# Side-chain replacements in a nanobody against a DUF4287 domain-containing protein

The site considered here, on a DUF4287 domain-containing protein from Alphaproteobacteria, is a largely helical surface where leucine, alanine and phenylalanine lie beside charged side chains. A binder must cover the nonpolar groups without burying a charge that has no partner. All structures and binding effects described here are computed, not measured.

Target sequence: MPLDLNYLPGIEKKTGKTTKDFVALAVAKGLGDPTIKPGVRIAWLKQDFGLGHGHAMFMAHAIRDALLEGN

Starting nanobody (VHH) sequence: QVQLVESGGGLVQAEGSLRLSCLVSGDLFHVFSMGWYRQAPGKQREFVARINILGKIDYADSVRGRFTISKDNSKKTLYLQMGSLQPEDTAVYYCRLNLLITYWGQGTQVTVSS

In silico complex, binder last:
Amino acid sequence: MPLDLNYLPGIEKKTGKTTKDFVALAVAKGLGDPTIKPGVRIAWLKQDFGLGHGHAMFMAHAIRDALLEGN
Amino acid sequence: QVQLVESGGGLVQAEGSLRLSCLVSGDLFHVFSMGWYRQAPGKQREFVARINILGKIDYADSVRGRFTISKDNSKKTLYLQMGSLQPEDTAVYYCRLNLLITYWGQGTQVTVSS
């Protein structure tokens, strides 16, 4: 899994959204439980925001990391 | 690459105040969970305060009401305002940033004399 924080500027430029924004959107979509498998958030990110697979994988893990820290 | 530089430590009398700063290099300051930890001689590093990525602030019980964590995005700086300092607050204080990867600063010594 890529842990390259340099994906963040590209995701923000493409979507206008930060990890914080995606966490809020994930919660609103019913994807806020940190035990949800990463494939669920990956598919959602690709489908609803047009992220490529690498960006979607990175952001799905960043969302889960943030949800675990916030709980 | 992210680099963290702490400053503001020093020697202070009990009941005194200090403000620690952590300057963060690069363009990614806004993406991290940010916090302060401390380590006294012979003890394990312990949590002090955190602003998580969602903006929630948490404090260790031993510092609640005496310390205030804050940040300034324009200066790319995390702060810890420490008041009512006691000798047991003596430690090296470390800045910590986290998003999937954890970054630590070099630490700054705080010594509180009685």

Numbering is sequential along each chain and follows no antibody scheme. Replaced residues always belong to the binder. Each round modifies the running best, initially the starting nanobody.

## Round 1: aspartate in place of Asn98, leucine in place of Ile101

In CDR3, Asn98 hydrogen-bonds to target Asp65, and Ile101 rests on target Leu3. The pair is predicted to impair binding greatly, and no reliable pose emerges. Aspartate may repel Asp65, although its effect cannot be separated from the leucine's.

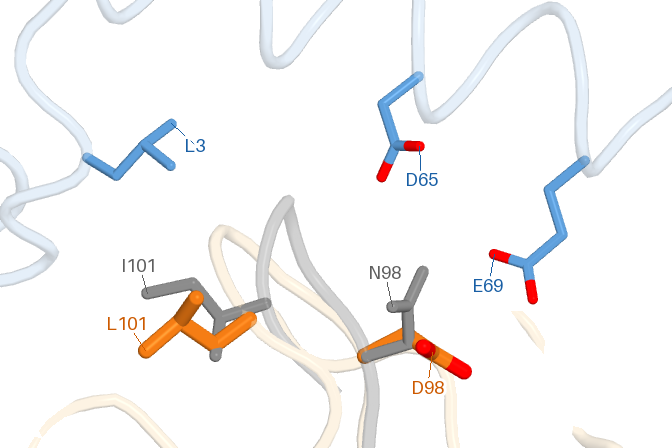
Asp98 and Leu101 overlaid on the earlier pose near target Leu3, Asp65 and Glu69, with old side chains gray, new ones orange and target residues blue. Only one of the repeated predictions is pictured each time, with dashes for its possible hydrogen bonds; the discussion ignores those that don't recur across predictions.

## Round 2: glycine in place of Ser33, leucine in place of Ile53 and Ile101, tyrosine in place of Leu100

Ser33 (CDR1) hydrogen-bonds to target Glu69, Ile53 (CDR2) touches target Thr19 and Ala66, and Ile101 meets target Leu3. Leu100 lies against target Phe58, His61, Ala62 and Asp65, with a backbone hydrogen bond to the last. The predicted interaction suffers severely, leaving the placement uncertain. Glycine removes a hydrogen-bonding hydroxyl, but any of the replacements could contribute.

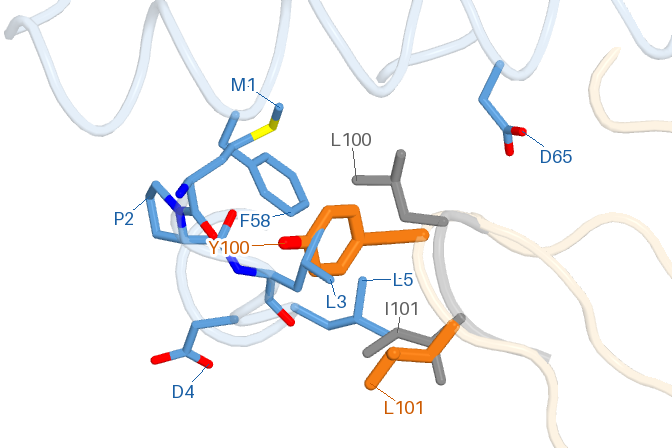
Tyr100 and Leu101 overlaid on the earlier pose near target Leu3, Leu5, Phe58 and Asp65.

## Round 3: lysine in place of Leu28, valine in place of Asn52, threonine in place of Leu99, phenylalanine in place of Leu100

On the target, Leu28 contacts Pro9, Asn52 grazes Glu69 and Gly70, Leu99 covers Leu5 and Ala62, and Leu100 sits by Phe58. This variant is predicted to bind far more weakly than the running best and has no dependable pose. Exchanging leucines for polar residues plausibly costs hydrophobic contact.

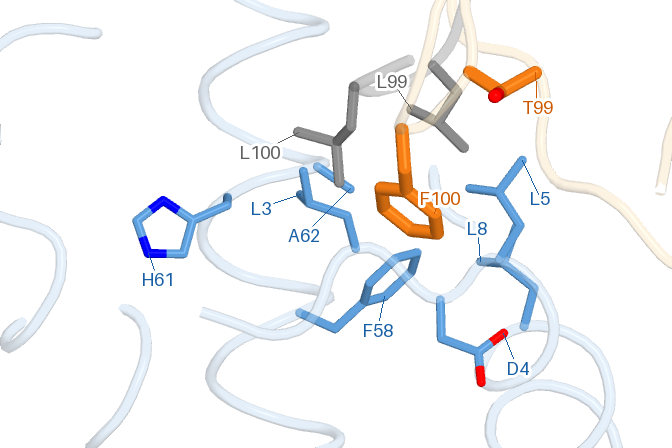
Phe100 and Thr99 overlaid on the earlier pose near target Leu5, Phe58 and Ala62.

## Round 4: arginine in place of Ser33, tryptophan in place of Leu99

Ser33 bonds to target Glu69, while Leu99 lies on target Leu5 and Ala62. Relative to the running best, the replacements make a much poorer predicted binder, whose position is unresolved. Both add considerable bulk, so crowding may outweigh any attraction between arginine and Glu69.

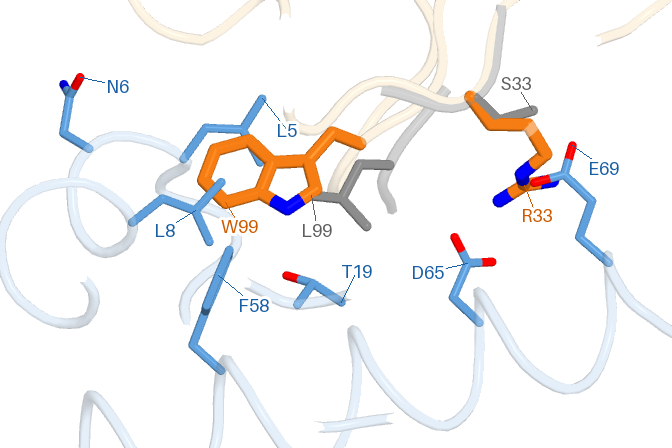
Trp99 and Arg33 overlaid on the earlier pose near target Leu5, Asp65 and Glu69.

## Round 5: tyrosine in place of Leu100

Leu100 nestles among target Phe58, His61, Ala62 and Asp65. This single replacement is predicted to impair binding sharply, and no trustworthy pose is found. The larger, rigid ring may not fit while the rest of the starting interface is unchanged.

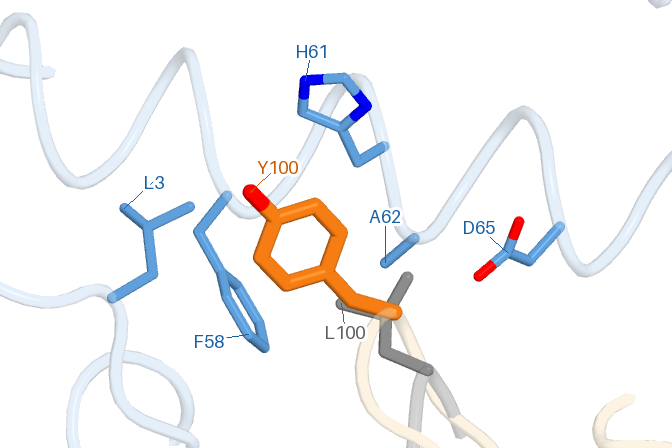
Tyrosine in place of Leu100, with target Phe58, His61, Ala62 and Asp65.

## Round 6: serine in place of Leu99, phenylalanine in place of Leu100

These adjacent leucines cover target Leu5, Phe58 and Ala62. The modelled interaction suffers, with no clear docking arrangement. Serine gives up nonpolar surface and phenylalanine changes its shape, and either could be responsible.

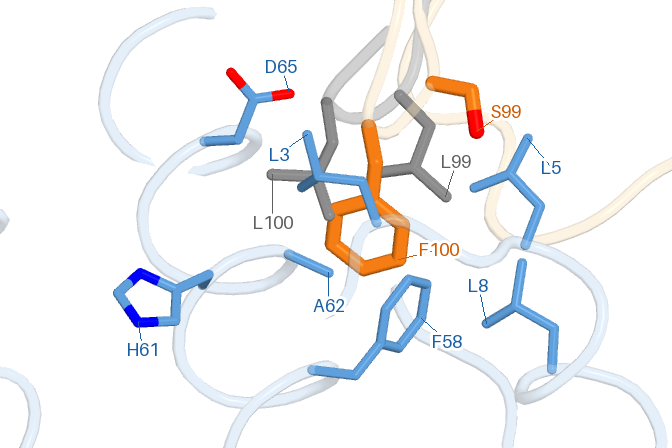
Phe100 and Ser99 overlaid on the earlier pose near target Leu5, Phe58 and Ala62.

## Round 7: aspartate in place of Phe29

Phe29, in CDR1, makes no persistent contact with the target. The variant is expected to bind more weakly than the running best, and its pose is uncertain. The contacts do not explain this result.

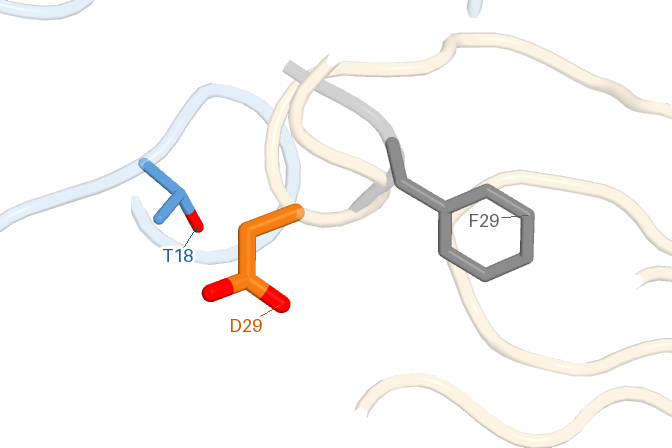
Asp29 overlaid on the earlier pose near target Thr18.

## Round 8: threonine in place of Ser33, lysine in place of Leu54

Ser33 pairs with target Glu69, and Leu54 (CDR2) leans on target Val23. The replacements yield a far poorer predicted binder that cannot be placed reliably. Threonine's extra methyl may disturb the hydrogen bond, or lysine may cover the valine poorly.

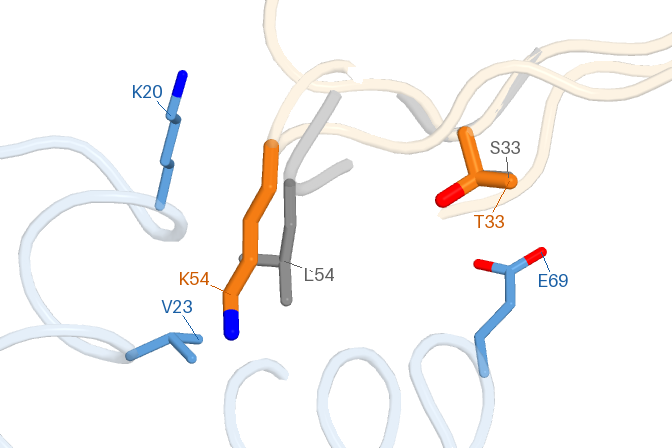
Lys54 and Thr33 overlaid on the earlier pose near target Lys20, Val23 and Glu69.

## Round 9: proline in place of Leu28, serine in place of Leu99

Leu28 touches target Pro9, and Leu99 touches target Leu5 and Ala62. The pair is predicted to impair binding and gives no settled pose. Lost hydrophobic contact is a possible cause, as is proline's restriction of the CDR1 backbone.

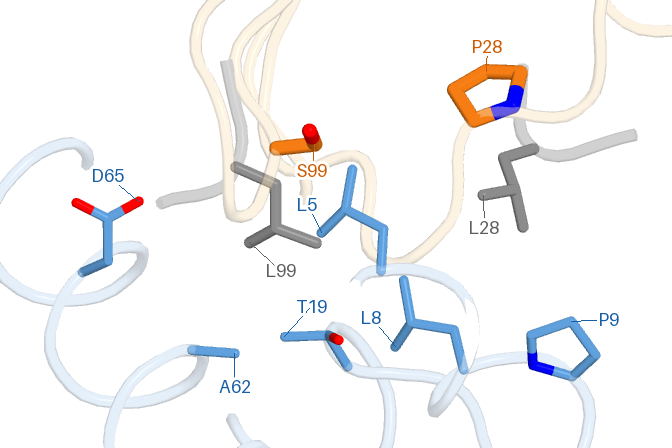
Ser99 and Pro28 overlaid on the earlier pose near target Leu5, Pro9 and Ala62.

## Round 10: arginine in place of Ile53, aspartate in place of Tyr103

Ile53 contacts target Thr19 and Ala66, while Tyr103 (CDR3) rests on target Leu5. The computed interaction suffers heavily, and the geometry is undetermined. Both replacements put charge on largely nonpolar contacts, which is probably costly.

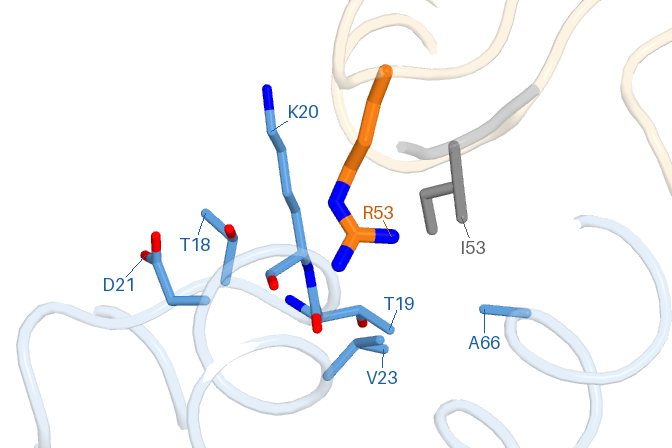
Arg53 overlaid on the earlier pose near target Thr19, Lys20, Val23 and Ala66.

## Round 11: aspartate in place of Phe29, isoleucine in place of Phe32, lysine in place of Asp58, tyrosine in place of Leu100

Phe29 and Asp58 (CDR2) have no lasting target partners. Phe32 (CDR1) touches target Leu5, and Leu100 lies by target Phe58 and Asp65. This variant is predicted to bind more strongly and becomes the running best.

The pose shifts. Ile32 meets target Ala62, Asp65 and Ala66, and Lys58 reaches target Asn71, while Asp29 remains unengaged. Tyr100 covers target Leu5, Leu8, Phe58 and Ala62 and hydrogen-bonds to target Thr19. Binder His30 takes over from Val31 against target Leu8. Asp29 and Tyr100 each lowered predicted binding alone, so their effects appear to depend on context, perhaps on the new pose. No single replacement can be credited.

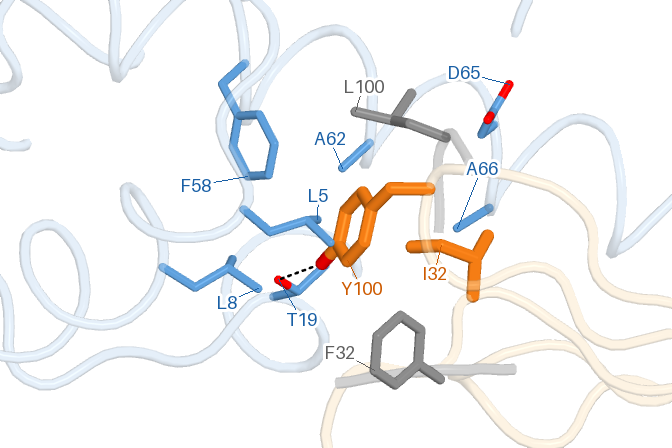
Tyrosine in place of Leu100 and isoleucine in place of Phe32, with target Leu5, Thr19, Phe58, Ala62 and Ala66.

## Round 12: tryptophan in place of Asn52, leucine in place of Tyr100

Asn52 now hydrogen-bonds to the backbone of target Ala66 and touches target Gly70, while Tyr100 spans target Leu5, Leu8, Thr19, Phe58 and Ala62. Relative to the running best, the pair makes a better predicted binder and is carried forward.

Trp52 keeps the hydrogen bond and spreads over target Ala66, Glu69 and Gly70. Leu100 contacts target Leu3, Phe58 and Ala62. Elsewhere, binder Asp29 gains contact with target Lys20, binder Arg50 loses some contacts, and binder Asp27 approaches the like-charged target Glu12. The indole's combination of a hydrogen-bond donor and a broad face may suit this helix end, although its contribution is not isolated.

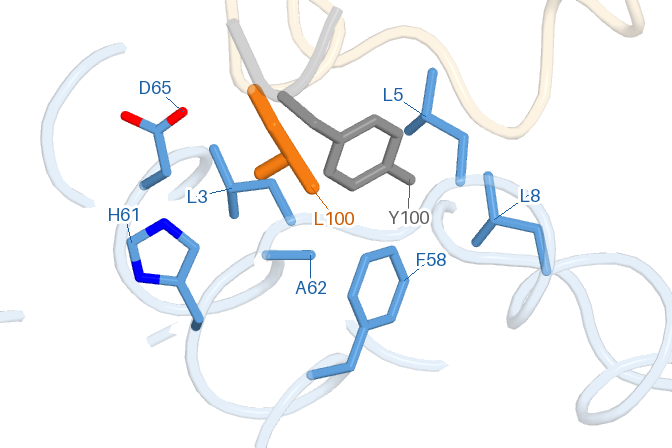
Leucine in place of Tyr100, with target Leu3, Leu5, Phe58 and Ala62.

## Round 13: proline in place of Arg50

Arg50, in CDR2, forms a salt bridge with target Glu69. The replacement is predicted to impair binding. Proline keeps no steady target contact, so the lost charge pair is a likely cause, possibly along with backbone strain.

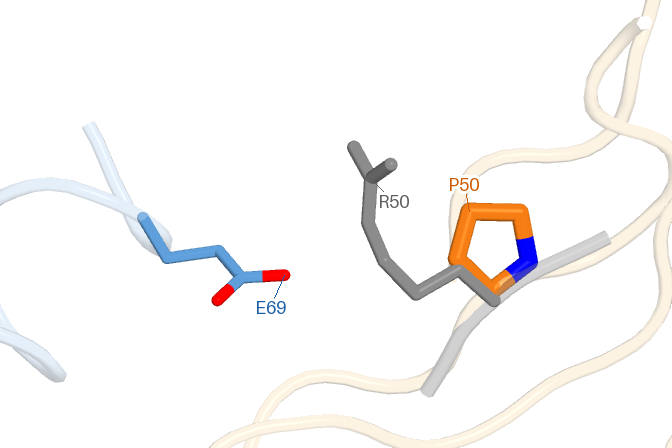
Proline in place of Arg50, with target Glu69.

## Round 14: serine in place of Asp29, alanine in place of Leu99, phenylalanine in place of Leu100, valine in place of Thr102

Asp29 lies against target Thr18 and Lys20, with a hydrogen bond between its backbone and that of Lys20. Leu99 touches target Leu5, Leu100 touches target Leu3, Phe58 and Ala62, and Thr102 has no regular partner. The predicted interaction suffers greatly, and no credible pose remains. Reshaping the leucine pair may again be costly, but the causes are confounded.

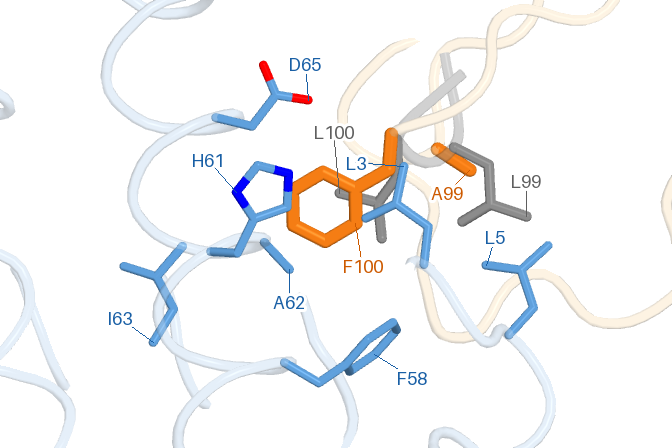
Phe100 and Ala99 overlaid on the earlier pose near target Leu3, Leu5, Phe58 and Ala62.

## Round 15: alanine in place of Asn98, methionine in place of Tyr103

Asn98 now hydrogen-bonds to target Glu69, and Tyr103 only brushes target Leu5. This variant is predicted to bind much more weakly than the running best. Ala98 scarcely reaches Glu69, and Met103 has no stable contact. The missing hydrogen bond is a plausible cause, though the tyrosine may also support the loop.

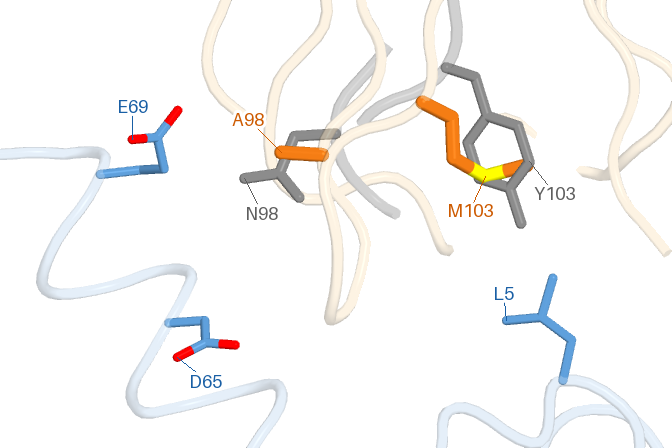
Alanine in place of Asn98 and methionine in place of Tyr103, with target Leu5, Asp65 and Glu69.

## Round 16: glutamine in place of Asp29, histidine in place of Ile32

Asp29 adjoins target Thr18 and Lys20, while Ile32 lies along target Asp65, Ala66 and Glu69. Together the replacements make a far poorer predicted binder with no well-defined pose. Histidine may be too polar against Ala66, or the loss of negative charge near Lys20 may matter.

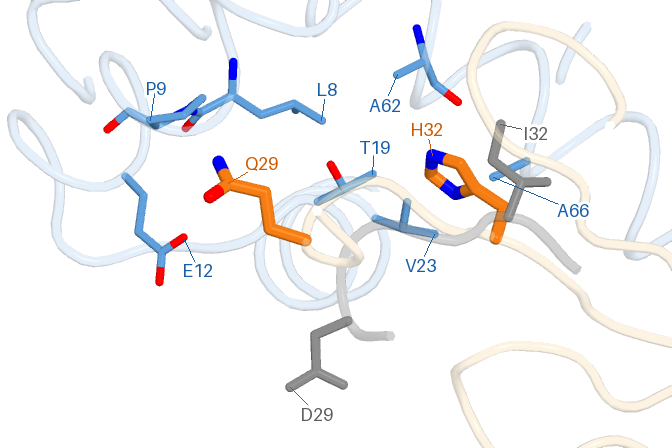
His32 and Gln29 overlaid on the earlier pose near target Thr19, Ala62 and Ala66.

## Round 17: phenylalanine in place of Ile32

Ile32 contacts target Asp65, Ala66 and Glu69. Restoring phenylalanine is predicted to improve binding, and this variant becomes the running best. The ring keeps those partners and extends to target Thr19 and Ala62, probably filling the space between the helices more completely. Binder Leu100 loses its contact with Ala62, and binder Lys71 no longer lies close to the like-charged target Lys20.

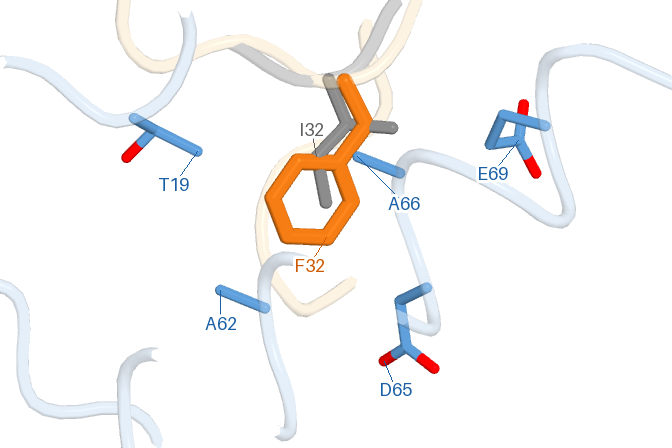
Phenylalanine in place of Ile32, with target Thr19, Ala62, Asp65, Ala66 and Glu69.

## Round 18: leucine in place of Phe32

Phe32 spans target Thr19, Ala62, Asp65, Ala66 and Glu69. The predicted interaction suffers with leucine, which retains only Asp65 and Ala66. Binder Leu100 regains target Ala62, and binder Lys71 again nears target Lys20. As with isoleucine, a smaller aliphatic side chain seems unable to match the ring's reach in this pose.

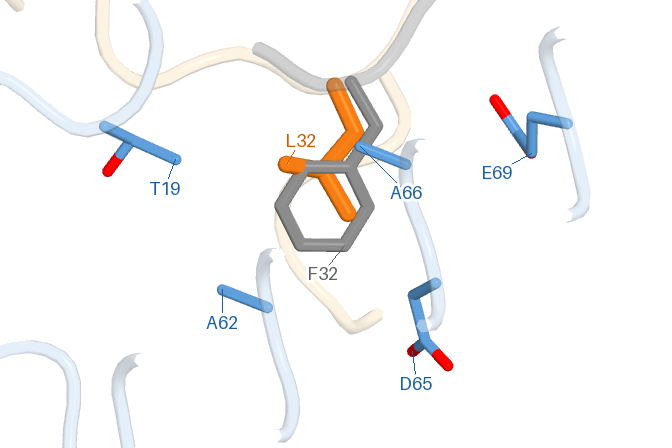
Leucine in place of Phe32, with target Thr19, Ala62, Asp65, Ala66 and Glu69.

## The resulting design

The best design overall comes from round 17. It has a confidently modelled interface and is predicted to bind far better than the starting nanobody. It carries aspartate in place of Phe29, tryptophan in place of Asn52 and lysine in place of Asp58, with Phe32 and Leu100 restored.

Final sequence: QVQLVESGGGLVQAEGSLRLSCLVSGDLDHVFSMGWYRQAPGKQREFVARIWILGKIKYADSVRGRFTISKDNSKKTLYLQMGSLQPEDTAVYYCRLNLLITYWGQGTQVTVSS

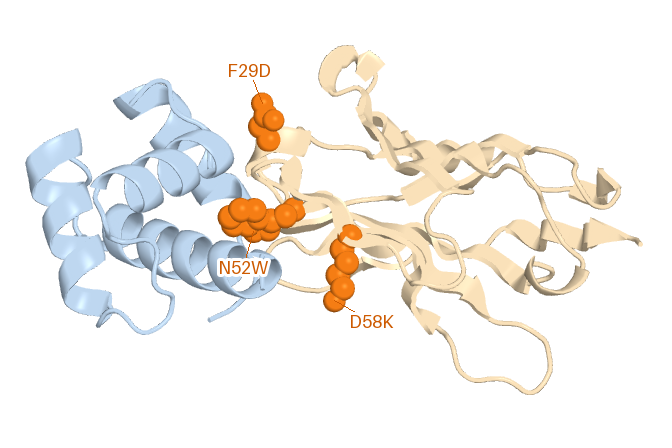
The final complex, with the target pale blue, the binder pale orange and side chains that differ from the start as orange spheres.

## What the target asks of a binder

The predictions favor a large nonpolar ring at binder position 32, between target Thr19 and the helix bearing Ala62 and Ala66. Hydrophobic side chains flank it: binder Leu99 and Leu100 cover target Leu3, Leu5 and Phe58, while binder Ile53 and Leu54 cover target Val23. Binder Trp52 lies across the end of the Ala66 helix and bonds to its backbone.

Target Glu69 is the main polar anchor, and the favored designs surround it with donors and positive charge from binder Ser33, Arg50, Arg96 and Asn98. On the other side, binder His30 hydrogen-bonds to target Glu12 and Thr19, and binder Asp29 meets target Lys20.

The predictions argue against removing the partners of Glu69 or substituting smaller aliphatic residues for Phe32 in the final pose. They also disfavor replacing Leu99 or placing charge on the hydrophobic contacts, although these changes appear only in combinations. Such preferences depend on context, since a replacement that is disfavored alone can belong to a favored combination when the pose shifts.